Point mutations in a minibinder against a bacterial Trm112 family protein

The target was a bacterial Trm112 family protein: MFDYKLLDILCCPETRGRLAVADDALLSLLNKAIAAGTLKNAAGEKISEPLTEALVNEAGSRAYVVRDGIPVLLSDEAVLLPLEG

Starting binder: QNVIAAAKRFVRTAGVIAGMIGDRIGEIDLKSAIQMVKKFINRAKELIKEVKKDKGSSKKEKKQGLKALRITKKDLKAFLKFVKARLAAVENN

Predicted starting complex, target first:
Amino acid sequence: MFDYKLLDILCCPETRGRLAVADDALLSLLNKAIAAGTLKNAAGEKISEPLTEALVNEAGSRAYVVRDGIPVLLSDEAVLLPLEG
Amino acid sequence: QNVIAAAKRFVRTAGVIAGMIGDRIGEIDLKSAIQMVKKFINRAKELIKEVKKDKGSSKKEKKQGLKALRITKKDLKAFLKFVKARLAAVENN
Repeated sequence: MFDYKLLDILCCPETRGRLAVADDALLSLLNKAIAAGTLKNAAGEKISEPLTEALVNEAGSRAYVVRDGIPVLLSDEAVLLPLEG
Repeated sequence: QNVIAAAKRFVRTAGVIAGMIGDRIGEIDLKSAIQMVKKFINRAKELIKEVKKDKGSSKKEKKQGLKALRITKKDLKAFLKFVKARLAAVENN
């Protein structure tokens, strides 16, 4: 899965701030929105696959999904936080 | 599953992360950076196989996706040599 030693190398592509591992509460919130069919990225595209890992920027404003151990560090693929619906 | 979309997302992500490594080359754990670049090269190889097997995309889309993946793999291999050379220089001085 994702190697957390790499958090020191990576930054938020939008804010250039540090990244942290999304906690269980944030993952649960995101997965509930996925199950409801309401989770969209910043480009407005639906995110449909459940998450087992995500990263969040230090400001708490953007989450990035991790797929196959690779974080999708693209500003248009980010999930904007907090979720409004 | 849309293999072409996954390939395009991978190509963009690899470029972004390679840029982050390059911007911080003097500040980072070079061994960890090498492992990440190797992971990306392996993912590129896997995606090339998946695009070749894909029957849901046009021949034009597959050709374009394969070209982008092969360029990305070549660039990542060159980048790996660069990071390895940097590590060797640090360890020999």

All structures, and whether each mutation helped or hurt binding, came from computation and were not checked by experiment.

Round 1 tested M36R in the binder's second helix, where Met36 rested against target Phe2 and Leu6. The mutation was predicted to be strongly deleterious. Arg36 kept Leu6 and formed a salt bridge with target Asp3, while binder Thr13 gained hydrogen bonds to the target backbone. The Phe2 contact disappeared, however, suggesting that this hydrophobic patch suited methionine better than a charged group.

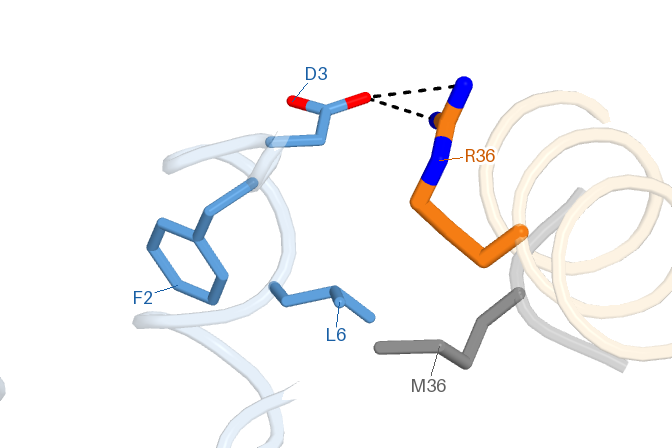
M36R near target Phe2, Asp3 and Leu6, with the old side chain gray, the new one orange and target residues blue. In every panel, a dashed line is a polar contact in that particular model; only those that persist from model to model count as bonds in the text.

Round 2 made R43N in the same helix, replacing an arginine that paired with target Asp68 and touched Ile70. It was predicted to be neutral. Asn43 retained only Ile70, and binder Arg9 and Lys39 also lost polar contacts, so these interactions appeared dispensable here.

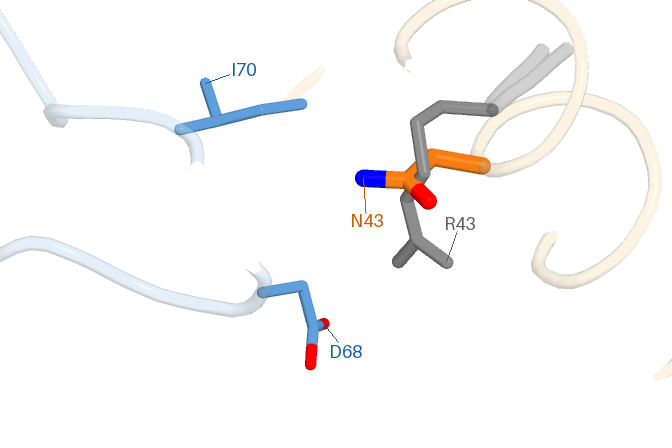
R43N beside target Asp68 and Ile70.

Round 3 combined Q1S/R24L. The binder's terminal Gln1 grazed target Glu49, and Arg24, in the first helix, hydrogen-bonded to the backbone of target Asp8. The pair badly underperformed in silico. Ser1 made no lasting contact, and Leu24 lay against target Ile9, apparently a poor trade for the hydrogen bond.

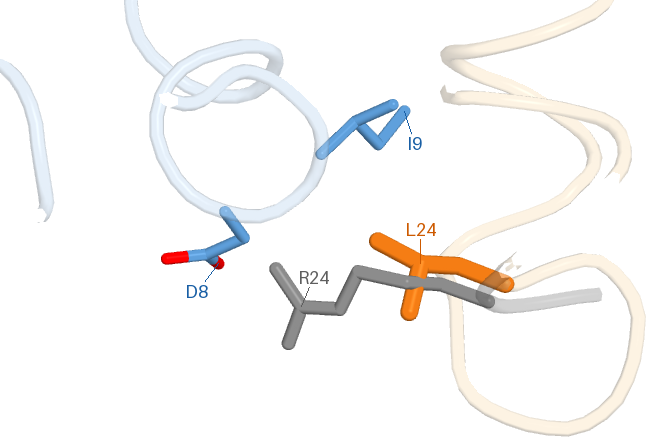
R24L with target Asp8 and Ile9.

In round 4, R9K/R12E changed two first-helix arginines. Arg9 contacted target Val72 and paired with Glu77, while Arg12 contacted target Leu74 and paired with Asp76. The variant was a poorer predicted binder. Lys9 kept its salt bridge but lost Val72, and Glu12 kept only Leu74. Placing a carboxylate near the acidic Asp76 plausibly contributed.

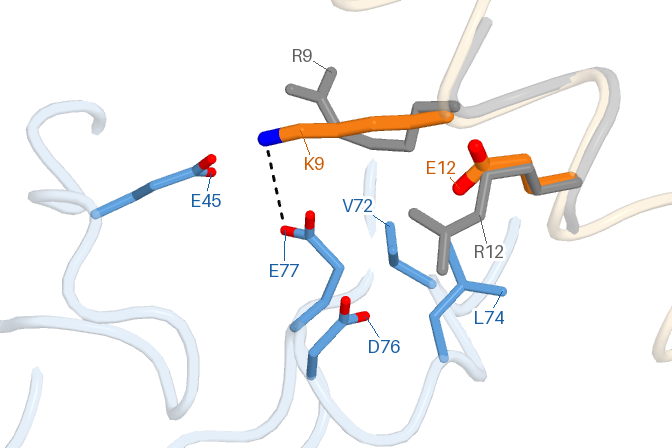
R9K/R12E with target Glu45, Val72, Leu74, Asp76 and Glu77.

Round 5 introduced A33Y at a second-helix alanine that only brushed target Ile9. This was predicted to diminish binding sharply. The complex could not be modelled reliably, so there were no contacts to interpret, though a tyrosine ring may simply have been too large.

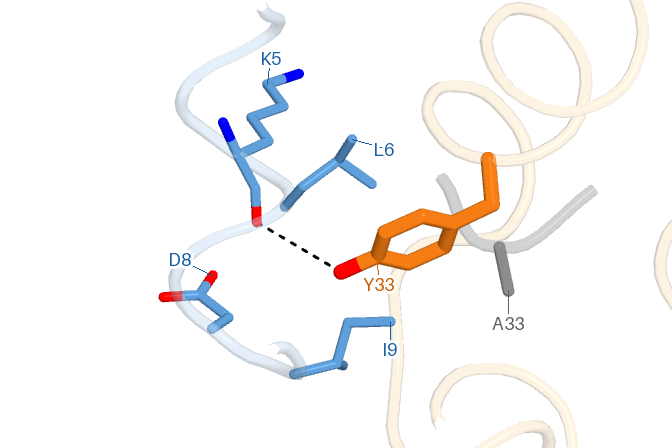
A33Y near target Lys5, Leu6, Asp8 and Ile9.

Round 6 tried T13W/V16I in the first helix. Thr13 lightly touched the target loop from Ile70 to Leu74, and Val16 skimmed its Leu73 and Leu74. Predicted binding fell steeply. Trp13 pressed against the loop and hydrogen-bonded to its Pro71 backbone, while Ile16 stayed peripheral. Binder Arg9 lost target Val72 and binder Ile17 lost target Leu10, hinting that added bulk disturbed the neighboring fit.

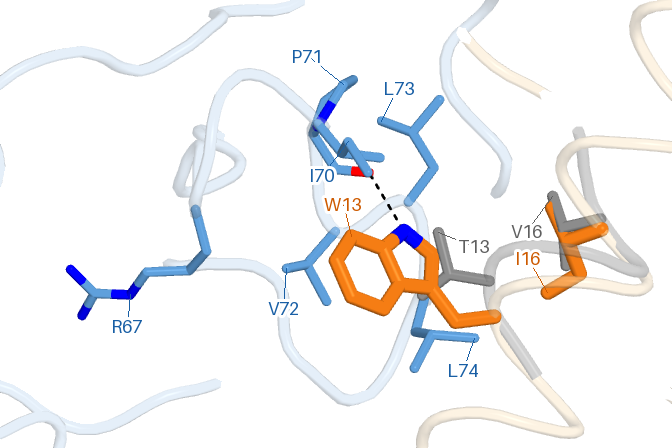
T13W/V16I with target Arg67 and Ile70 through Leu74.

Round 7 made I28V in a binder loop, where Ile28 leaned on target Ile9. It outperformed the starting design in silico and became the template. Val28 still met Ile9 despite having one less carbon, and binder Ile17 lost target Leu10. The contacts did not explain the gain.

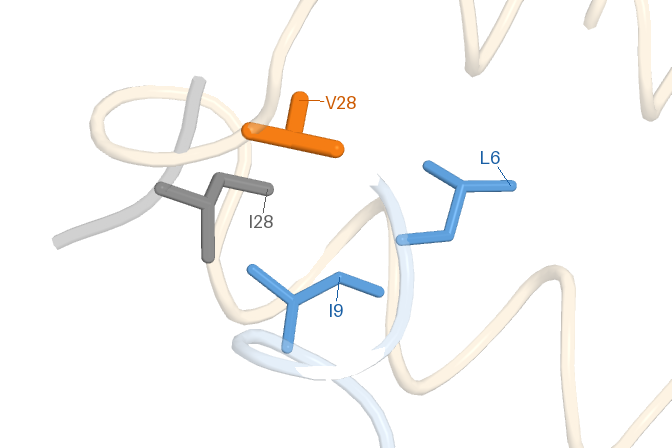
I28V beside target Leu6 and Ile9.

Round 8 added F10R/I21V to that template, in which first-helix Phe10 and Ile21 made glancing contact with target Ile70 and Ile9, respectively. The result was a much poorer predicted binder, with no dependable bound model. Either a charge facing Ile70 or reduced hydrophobic bulk near Ile9 could have been responsible.

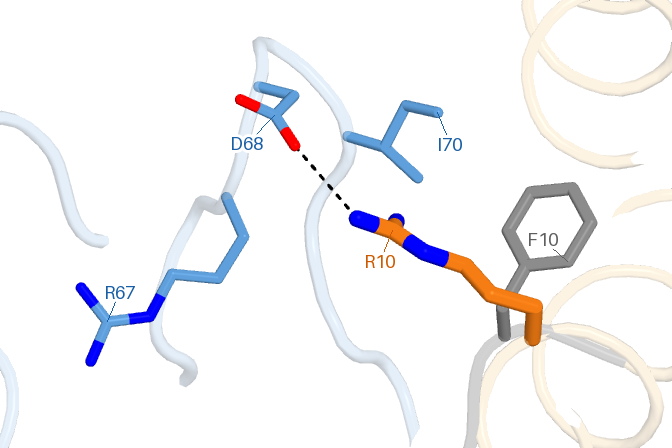
F10R near target Arg67, Asp68 and Ile70.

Round 9 tested S32T/A33I in the second helix. Ser32 hydrogen-bonded to target Asp3 and sat against Leu6, which binder Ala33 just reached. The combination was predicted to be strongly deleterious. Thr32 touched both target residues without the hydrogen bond, and Ile33 found no stable partner. Adjacent beta-branched residues may have strained or crowded the helix.

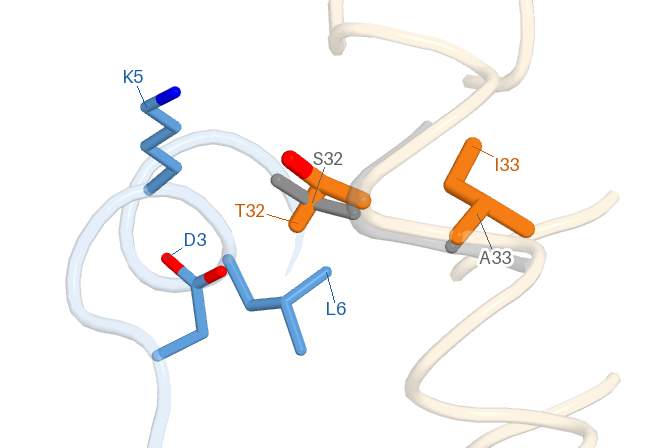
S32T/A33I with target Asp3, Lys5 and Leu6.

In round 10, S32K alone replaced that serine, with its contacts to target Asp3 and Leu6. Predicted binding was essentially unchanged, and the template stayed. Lys32 touched target Leu6 and Ile9, bonded to the Lys5 backbone and paired with Asp8. Contacts lost by binder Ile17, Arg24 and Lys39 may have offset these gains.

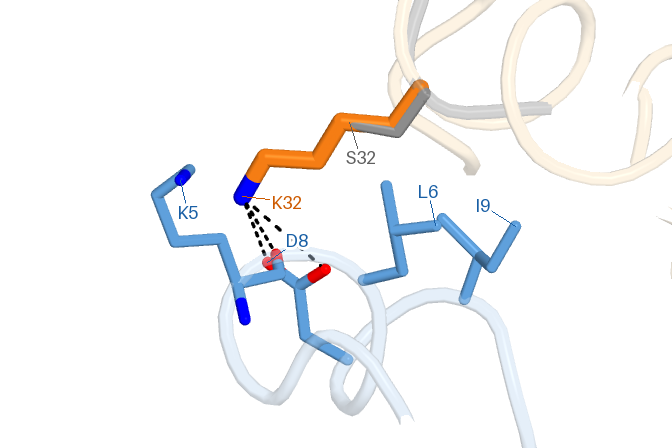
S32K near target Lys5, Leu6, Asp8 and Ile9, with the old binder laid onto the new pose.

Round 11 used S32A/A33G to shorten the same two binder residues facing target Leu6. It underperformed the template in silico. Ala32 contacted target Lys5 and Leu6 but lacked the hydroxyl that had bonded to Asp3, and Gly33 made only faint contact. Binder Met36 also lost target Phe2, consistent with glycine loosening the helix, although the mutations were not separated.

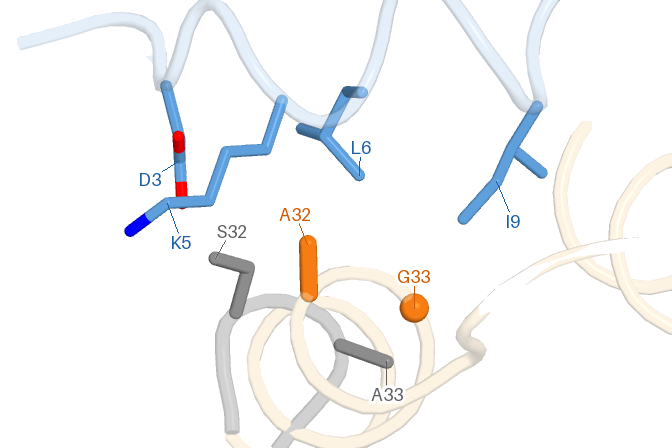
S32A/A33G with target Asp3, Lys5, Leu6 and Ile9.

Round 12 examined R24L by itself. In the template, Arg24 bonded to the backbone of target Asp8 and lay along Ile9. The mutation was predicted to diminish binding greatly. Leu24 preserved only the Ile9 contact, suggesting that a bulky nonpolar group suited this site poorly and could have accounted for round 3.

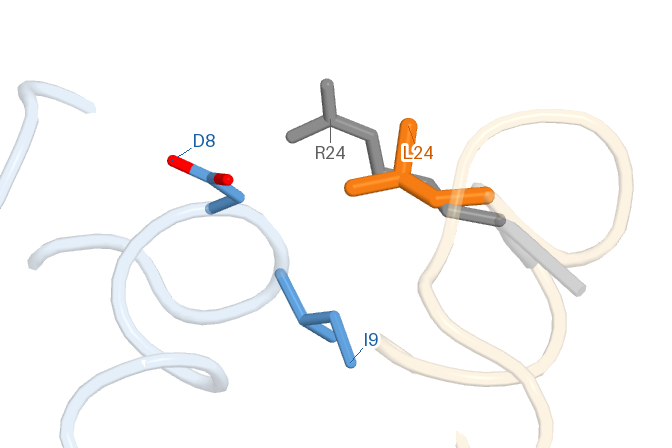
R24L beside target Asp8 and Ile9.

Round 13 paired V16T/K49E. Val16 skimmed target Leu73 and Leu74, while second-helix Lys49 had no consistent target partner. The pair was predicted to be neutral and was not kept. Thr16 remained marginal and Glu49 stayed out of contact, which probably explained the tolerance.

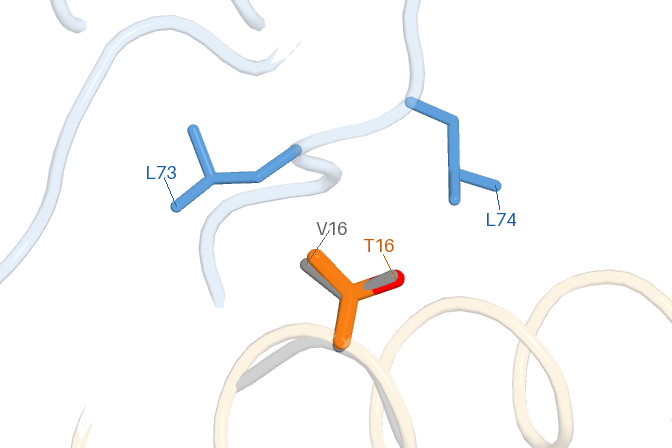
V16T with target Leu73 and Leu74.

Round 14 tested R24G/K39I, replacing side chains that hydrogen-bonded to the target backbone, Arg24 at Asp8 and second-helix Lys39 at Met1. The combination was predicted to boost binding and became the template. Gly24 scarcely reached target Ile9, while Ile39 settled against target Ile70. That hydrophobic contact may have repaid the lost bonds, or glycine may have avoided a penalty specific to leucine at position 24. Neither mutation was tested alone.

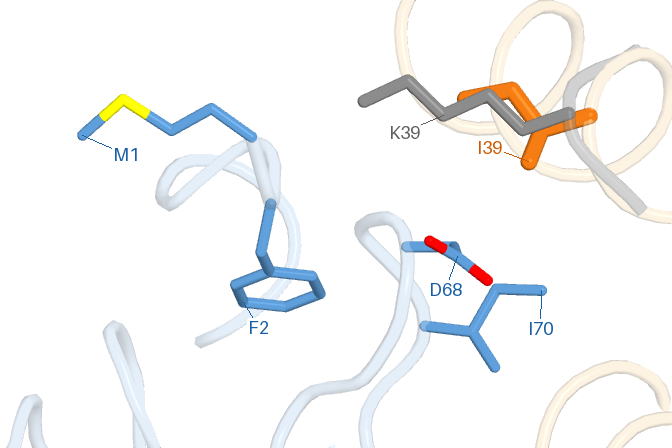
K39I near target Met1, Phe2, Asp68 and Ile70.

Round 15 made Q1S/F40L. Gln1 had no persistent contact in this template, and second-helix Phe40 rested on target Ile70. The variant was a better predicted binder, and both mutations were carried forward. Ser1 remained free and Leu40 kept Ile70. Binder Met20 gained target Pro13 and Leu73, and binder Ile17 exchanged target Pro71 for Leu10, although contacts with target Asp3 and Lys5 were lost. The smaller leucine perhaps let the helices reseat, but its contribution was not isolated.

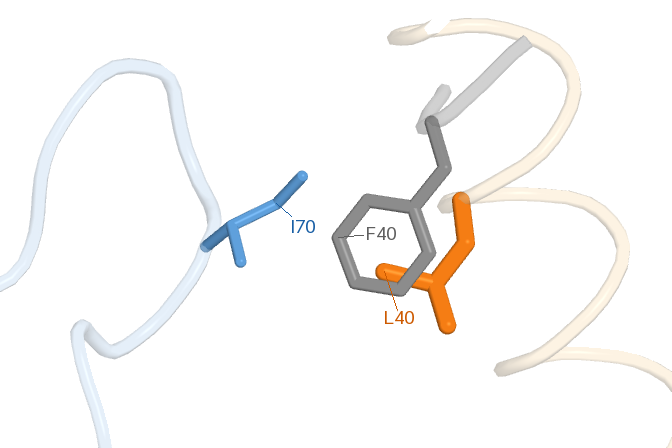
F40L beside target Ile70.

Round 16 introduced V16W at a valine that now sat against target Leu73. It was predicted to be deleterious. Trp16 reached target Pro13 as well, but binder Met20 lost that proline and binder Arg9 lost its salt bridge. The large ring seemed to compete for surface already covered.

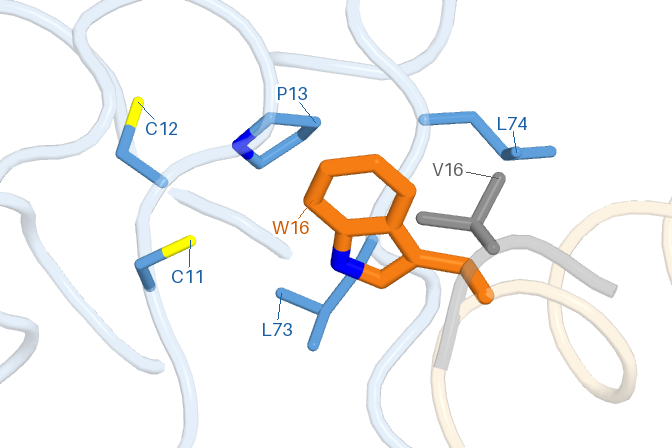
V16W with target Cys11, Cys12, Pro13, Leu73 and Leu74.

Round 17 tried R9A/F10K. Arg9 contacted target Val72 and paired with Glu77, and Phe10 lay on target Ile70. The variant fell far below the template in silico and gave no trustworthy bound arrangement. As in round 8, a positive charge had replaced Phe10, which suggested a need for hydrophobicity there, though both rounds included a second mutation.

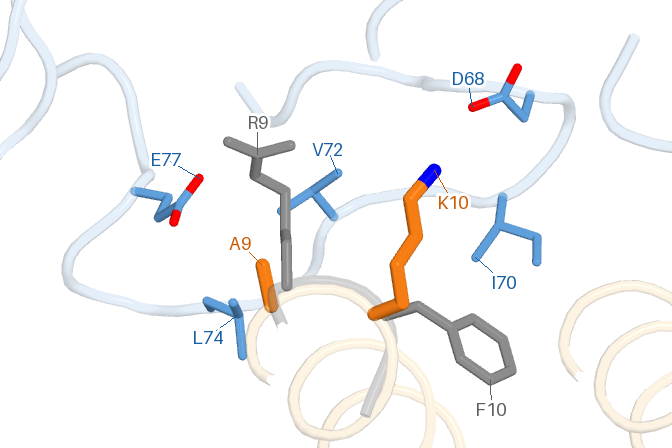
R9A/F10K laid onto the earlier design's pose, with target Asp68, Ile70, Val72, Leu74 and Glu77.

The best design came from round 15 and carried Q1S/R24G/I28V/K39I/F40L. It was a far better predicted binder than the start: SNVIAAAKRFVRTAGVIAGMIGDGIGEVDLKSAIQMVKILINRAKELIKEVKKDKGSSKKEKKQGLKALRITKKDLKAFLKFVKARLAAVENN

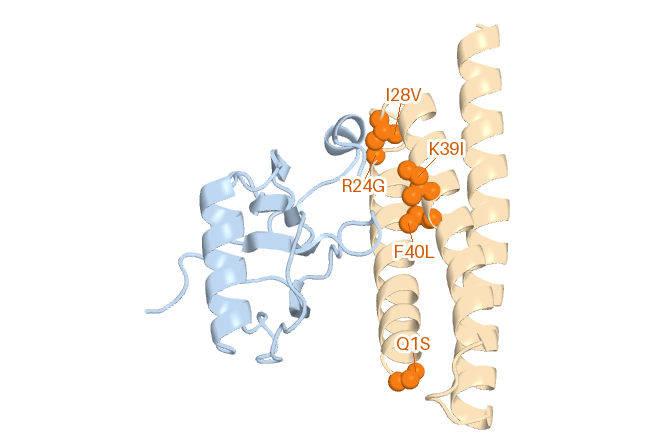
The whole final complex, with the target pale blue, the binder pale orange and side chains that differ from the start as orange spheres.

Overall, the predictions favored a hydrophobic face spread across two helices. Binder Phe10, Ile39 and Leu40 gathered around target Ile70. Binder Val16, Ile17 and Met20 shared target Leu73, with the latter two extending to Leu10. Binder Ile21, Val28 and Met36 covered target Ile9, and that methionine also reached target Phe2 and Leu6. Among the polar contacts, binder Gln35 bonded to target Asp3, and binder Arg9, Arg12 and Arg43 paired with target Glu77, Asp76 and Asp68, respectively, although the last pairing appeared optional.

The predictions also favored keeping alanine at binder position 33, modest side chains at 13 and 16, and arginines at 9 and 12. They argued against positive charge at 10 or 36 and leucine at 24, with several of these preferences resting on paired mutations. Medium-sized aliphatic side chains generally suited this surface better than newly introduced large aromatics, even when those rings made extra contacts.